Interviewer: The target is a flavodoxin-like domain-containing protein from Verrucomicrobiaceae: MSKPILILYGSVTGNSEHCADKAADVARSRGYDVTVEDMARSSPQVLRDFSTVLIVTSTYGDGDPPDGTEDFYRAVVQEKNMLLTHLRFSVLALGDKNYDQFCKTGKDYDDALELLGATRIHPRTDCDWDFDDASDTWVEGVFTALAEDRILMAA

The starting design is an 89-residue minibinder: MSEEEIKKKAKEIVEKVKKVEDKMDDSFSEEILEELDELAEELKEQVKGLTFEQLILFSRYMKEAFAENGVITPEIQDKFFQVLVDAAN

This is the structural model for those sequences.
């Protein structure tokens, strides 16, 4: 029943990690158990062990996932071998509007998780370089949706 | 295929899936499995040649339709999402 929330981040400069840590702090303050993991050090199979995942990721280079997260990205976005119909999710995408591939990695995860049968609980938020306000708004929206979902599931 | 046509087709297949689920007792009979296989083949033909973006939309509407119709059996949902994933690969 109360499996912890998984927050996965992919970060080059630490900004996505920062956002993930803030989301974890909010989750804990609201009584959730939270696991925070770096996608660069995580197996994609971790997604089978949770009922809710929040993905916080930046986009790098020509639309590439952050360094070290390529295997995770390949498994979920490119290979698509793992159905996730049990999973609820939301994505916070960090990017820079000065680049053509604004927030591409986050968009790719958002699309792939939906194709794999996961349920989006809150729309993806695409953040520019000044991400704090959008990130905070996304966190509030996510936990509002999770609170409403727990009420509906209990009924 | 337009978004509206995708929504309509997703809803229609799920309504048929729900009718099969409603016939189930505690287990999958051979008759139930055969009916689910026929519906999966129907879905496979409907999604043949769709673009990645169209398959994502189909996934969205199918998930919504499962919820709206109360299709709760995980193995059934997995079977039909596997059709969409195979079409995308």
């Amino acid at each position: 029943m109360s499996k912890p929330i998984l927050i996965l981040y992919g970060s080059v400069t630490g900004n996505s990690e920062h956002c993930a840590d803030k989301a974890a702090d909010v989750a804990r303050s609201r009584g959730y158990d939270v696991t925070v993991e770096d996608m660069a050090r995580s197996s994609p199979q971790v997604l089978r062990d949770f009922s809710t995942v929040l993905i916080v990721t930046s986009t790098y280079g020509d639309g590439d996932p952050p360094d070290g997260t390529e295997d995770f990205y390949r498994a979920v976005v490119q290979e698509k071998n793992m159905l996730l119909t049990h999973l609820r999710f939301s994505v916070l995408a960090l990017g820079d509007k000065n680049y053509d591939q604004f927030c591409k990695t986050g968009k790719d995860y958002d699309d792939a998780l939906e194709l794999l049968g996961a349920t989006r609980i809150h729309p993806r938020t695409d953040c520019d370089w000044d991400f704090d306000d959008a990130s905070d708004t996304w966190v509030e929206g996510v936990f509002t949706a999770l609170a409403e979902d727990r009420i509906l599931m209990a009924a | 295929m337009s978004e509206e046509e995708i929504k309509k087709k997703a809803k229609e297949i799920v309504e048929k899936v729900k009718k099969v689920e409603d016939k189930m007792d505690d287990s999958f009979s051979e008759e139930i499995l055969e009916e689910l296989d026929e519906l999966a083949e129907e879905l496979k033909e409907q999604v043949k040649g769709l673009t990645f973006e169209q398959l994502i939309l189909f996934s969205r509407y199918m998930k919504e339709a499962f919820a709206e119709n109360g299709v709760i059996t995980p193995e059934i949902q997995d079977k039909f999402f596997q059709v969409l994933v195979d079409a995308a690969n």

Where do they meet?

Designer: The binder's third and fourth helices lie against the target's helical residues D111, E114 and L115, and its loop residues L83, T85 and G117. All structures and binding outcomes here are computer predictions, with no laboratory measurement behind them. Each variant is compared with the reference, the best design so far.

Interviewer: In the binder's third helix, K63 hydrogen-bonds to the backbone of target T85 and G117. What does K63N do?

Designer: Computed binding goes down. Asparagine bonds to the G117 and A118 backbone and to T119, but loses T85, and contacts near the binder's C-terminus disappear. Lysine's reach and charge probably suit these backbone oxygens better.

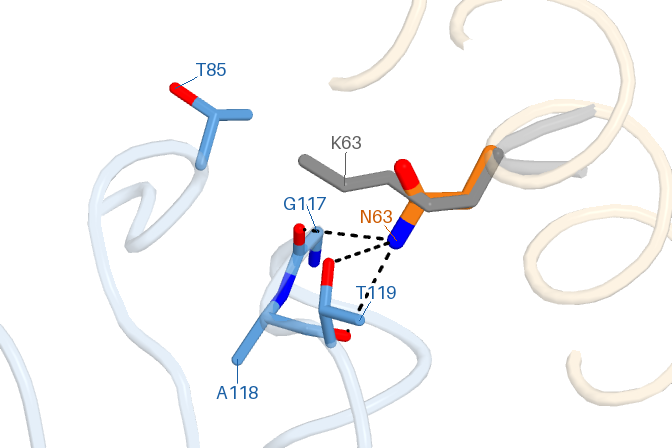
K63N beside target T85, G117, A118 and T119, with the old side chain gray, the new one orange and target residues blue. These views use one predicted model apiece and draw its polar contacts as dashes; the text follows the consensus of the predictions, so the two can differ.

Interviewer: Binder R60 packs against target E114 and forms a salt bridge with it, but sits near the positive R120. What about R60E?

Designer: It scores far below the reference. Glutamate pairs with R120 but puts a negative charge beside E114, and binder K63 loses its bond to T85. Complementing E114 seems to matter more than complementing R120.

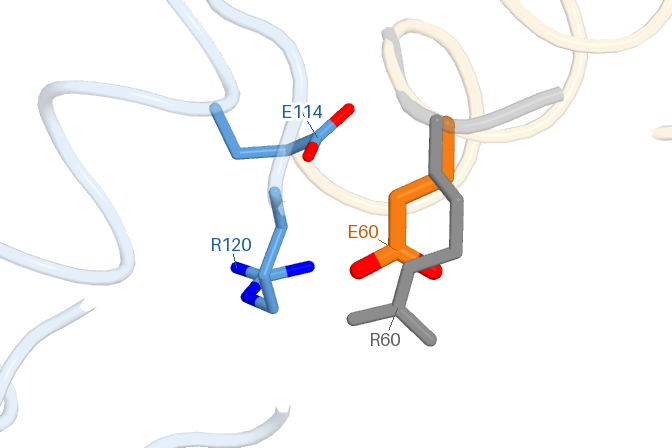
R60E with target E114 and R120.

Interviewer: And R60M, an uncharged side chain against E114?

Designer: That is inferior by the score too, though less severely. Methionine still packs against E114, and binder S59 gains backbone hydrogen bonds, but the salt bridge is gone. The order of positive, neutral, then negative suggests that charge matters here.

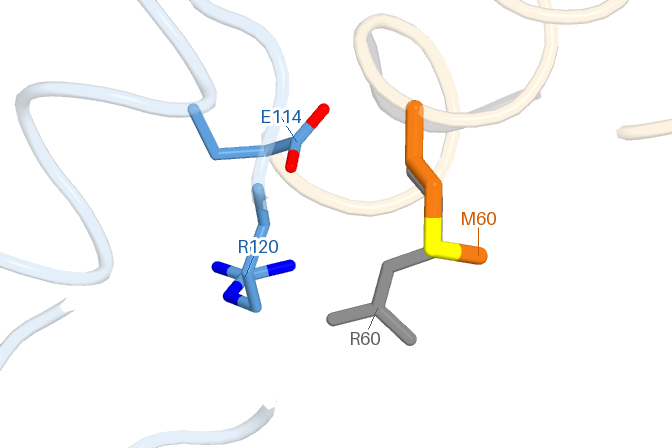
R60M with target E114 and R120.

Interviewer: K63F comes with L84M, changing the backbone-binding lysine and a fourth-helix leucine that only grazes target L115. What happens?

Designer: The modelled interface deteriorates sharply, and the binder has no reliable placement. Phenylalanine cannot donate lysine's hydrogen bonds, a plausible cause, but the two mutations cannot be separated.

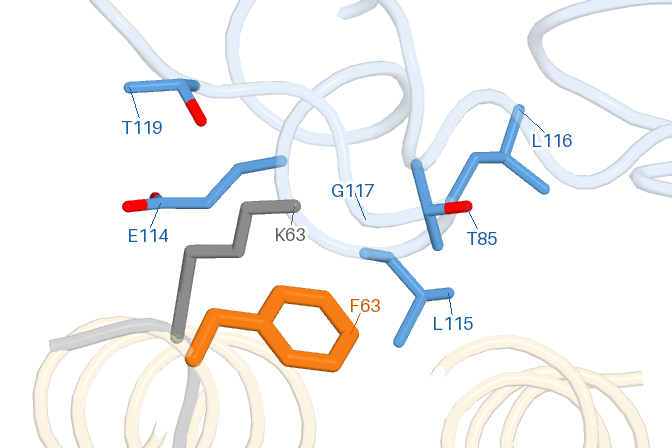
K63F, with the variant laid onto the reference pose, near target T85, L115 and G117.

Interviewer: How about L84I with V85F? Binder L84 is marginal to the interface, while V85 rests against target K80 and L116.

Designer: The pair is predicted to impair binding greatly, again leaving the pose uncertain. The ring may be too bulky for valine's place, though isoleucine could also disturb the helix.

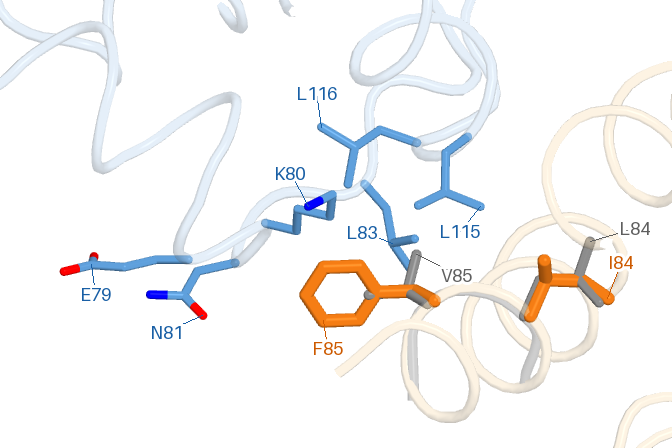
V85F and L84I near target K80, L83, L115 and L116.

Interviewer: Binder Q82, in the fourth helix, lies against target L83. How does Q82I fare?

Designer: It scores below the reference. Isoleucine keeps that contact and binder S59 gains bonds to the E114 and L115 backbone, so the contacts don't explain the drop.

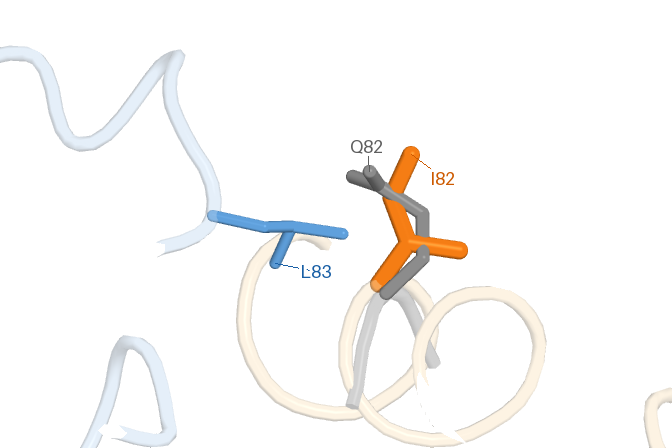
Q82I with target L83.

Interviewer: L50A changes a binder loop residue with no consistent target contact. Any effect?

Designer: Computed binding is essentially unchanged. Alanine makes no lasting contact either. Binder N89 loses its bond to the target's E79 backbone, apparently at little cost. The starting design remains the reference.

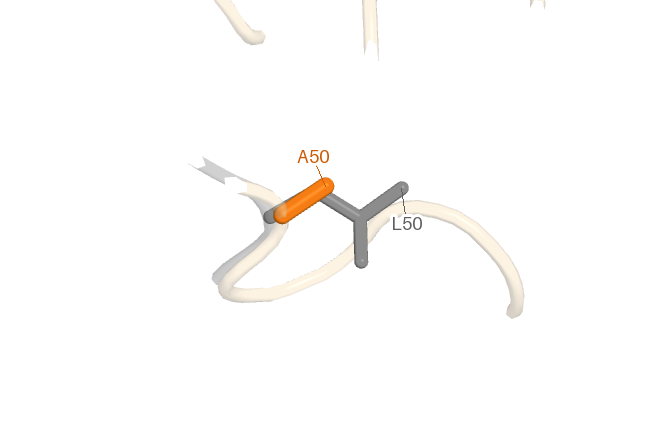
L50A, with no target residue close enough to be drawn.

Interviewer: Binder I56 packs against target D111 from the third helix. What does I56V give?

Designer: The modelled interface improves, making this the new reference. Valine touches both D111 and E114, while the binder's F52, Q82 and N89 lose contacts with target K80, L83 and E79, respectively. The smaller side chain may let the helix settle differently against the target.

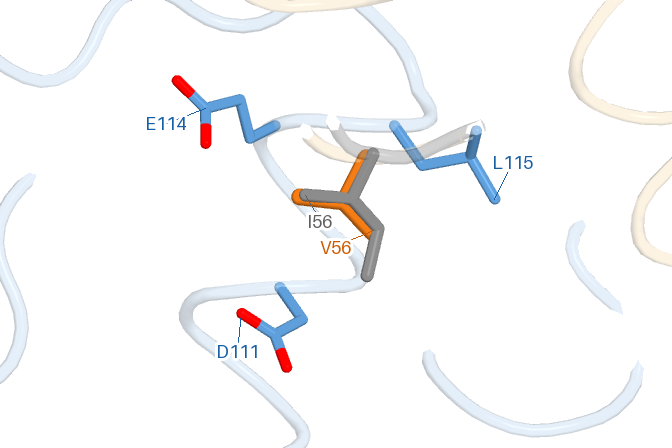
I56V with target D111, E114 and L115.

Interviewer: A turn earlier, binder F52 now touches target D111 and L115. What about F52Y?

Designer: This variant is superior by the score, so Y52 joins V56 in the reference. Tyrosine packs against L115, without the D111 contact in this model. Its hydroxyl might suit the polar surroundings, but no new hydrogen bond appears to explain the gain.

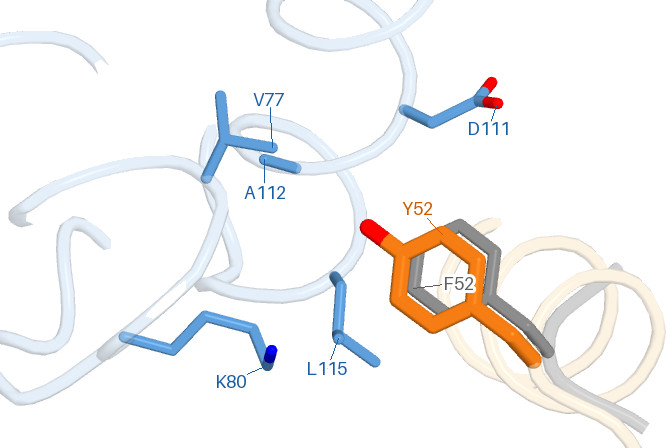
F52Y with target K80, D111 and L115 among the surrounding residues.

Interviewer: In this reference, binder K63 bonds to the T85 and G117 backbone and packs against G117. How does K63N do here?

Designer: It is predicted to impair binding, as before. Asparagine again shifts to G117, A118 and T119, which suggests those bonds are a poor substitute for spanning T85 and G117.

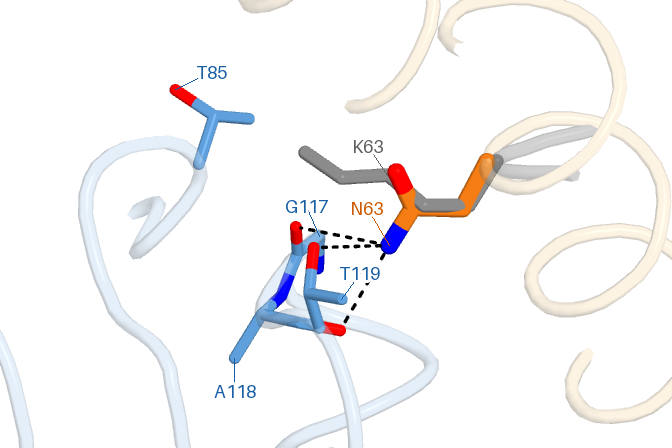
K63N with target T85, G117, A118 and T119.

Interviewer: In the fourth helix, binder D78 touches target L83 and hydrogen-bonds to T85. What follows from D78L?

Designer: Computed binding goes down. Leucine packs against both residues but cannot form the hydrogen bond. A wholly nonpolar side chain may be a poor neighbor for threonine's hydroxyl.

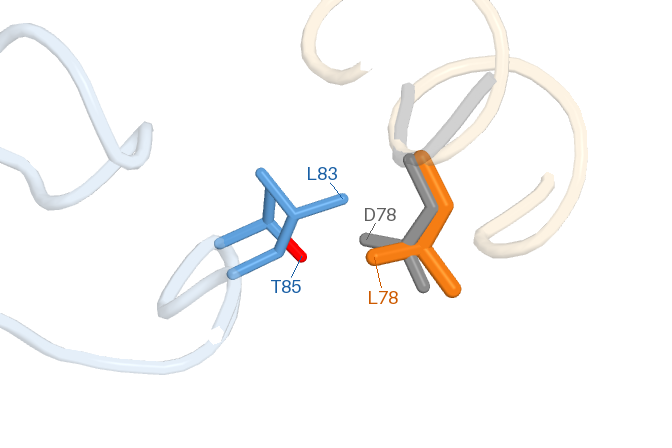
D78L with target L83 and T85.

Interviewer: Binder S59 sits against target L115, in the third helix. And S59R?

Designer: The variant scores far below the reference, and no dependable pose emerges. There is probably too little room between the helices for a long, charged side chain.

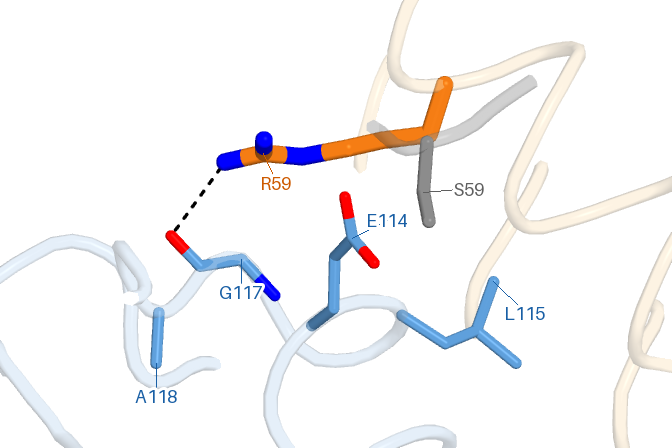
S59R near target E114, L115, G117 and A118.

Interviewer: Take S59A with D78Q, replacing the serine against L115 and the aspartate against L83 and T85. What is the result?

Designer: Together they are predicted to improve binding, and both enter the reference. Alanine keeps the L115 contact, while glutamine packs against L83 and T85 without aspartate's hydrogen bond, so that bond appears dispensable in this combination. Alanine favors helices and suits a leucine neighbor, and glutamine stays polar, but neither can be credited alone.

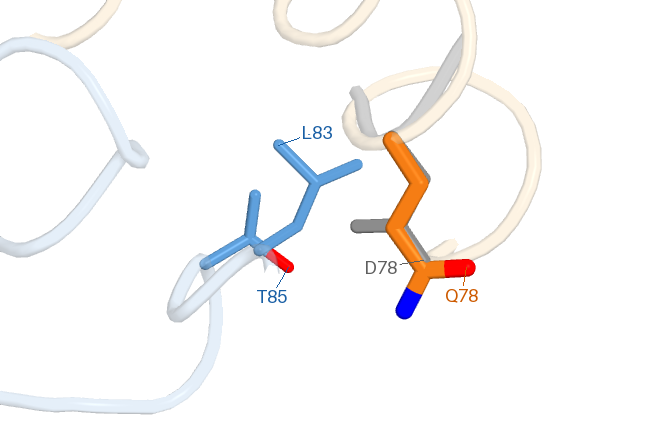
D78Q with target L83 and T85.

Interviewer: With those in place, binder K63 still holds the T85 and G117 backbone. What does K63N do now?

Designer: The modelled interface deteriorates. Asparagine bonds only to the A118 backbone and T119, losing both of lysine's partners. The preference for lysine holds across these backgrounds, plausibly because of its reach.

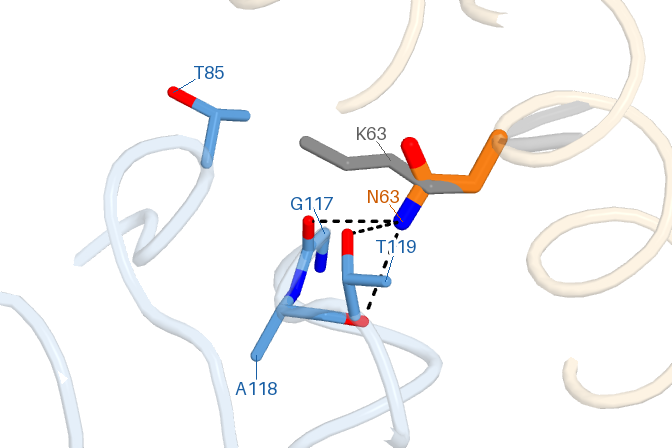
K63N near target T85, G117, A118 and T119.

Interviewer: In the binder's fourth helix, Q77 packs against target T85 and Q82 just brushes L83. What about Q77M with Q82E?

Designer: The pair is inferior by the score. Both new side chains make only glancing contact, and binder V56 loses E114, although K63 gains T119. Looser packing may be responsible, but either mutation could cause it.

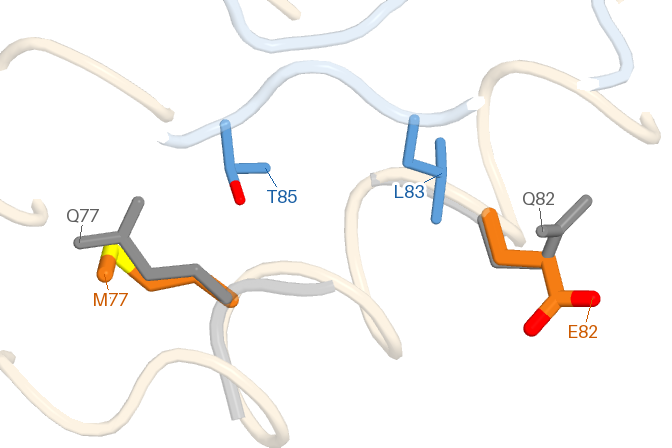
Q77M and Q82E with target L83 and T85.

Interviewer: Which design comes out best overall?

Designer: The one carrying F52Y, I56V, S59A and D78Q. It scores far above the start, with a confidently predicted interface: MSEEEIKKKAKEIVEKVKKVEDKMDDSFSEEILEELDELAEELKEQVKGLTYEQLVLFARYMKEAFAENGVITPEIQQKFFQVLVDAAN

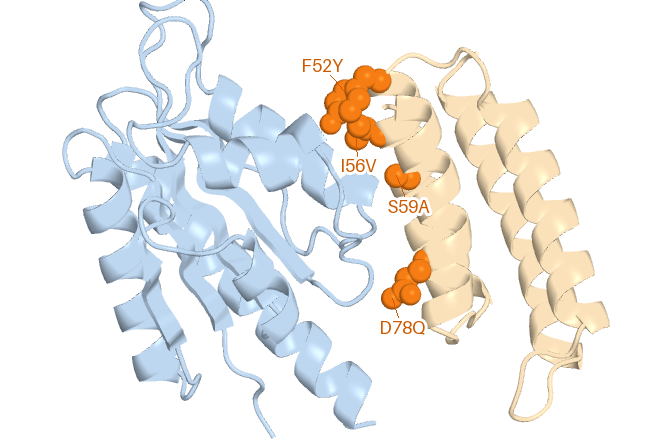
The final complex, with the target pale blue, the binder pale orange and side chains that differ from the start as orange spheres.

Interviewer: What does this target want from a binder?

Designer: The predictions favor compact packing around target L115, flanked by specific polar contacts. On the binder's third helix, that means tyrosine at 52 against D111 and L115, valine at 56 against D111 and E114, and a small residue at 59 against L115. Position 60 favors a positive charge for E114, even with R120 nearby, and 63 favors lysine reaching the T85 and G117 backbone.

On the fourth helix, the best design has Q77 and Q78 against the target's T85, with Q78 also touching L83, though its benefit is seen only alongside A59. Binder F81, never varied, covers T85 and G117, and V85 rests on L115.

The predictions argue against arginine at 59, glutamate or methionine at 60, asparagine at 63, leucine at 78 and isoleucine at 82. Phenylalanine at 63 or 85 is suspect, though each appears only with another mutation. Extra hydrogen bonds or added hydrophobicity do not by themselves bring better computed binding.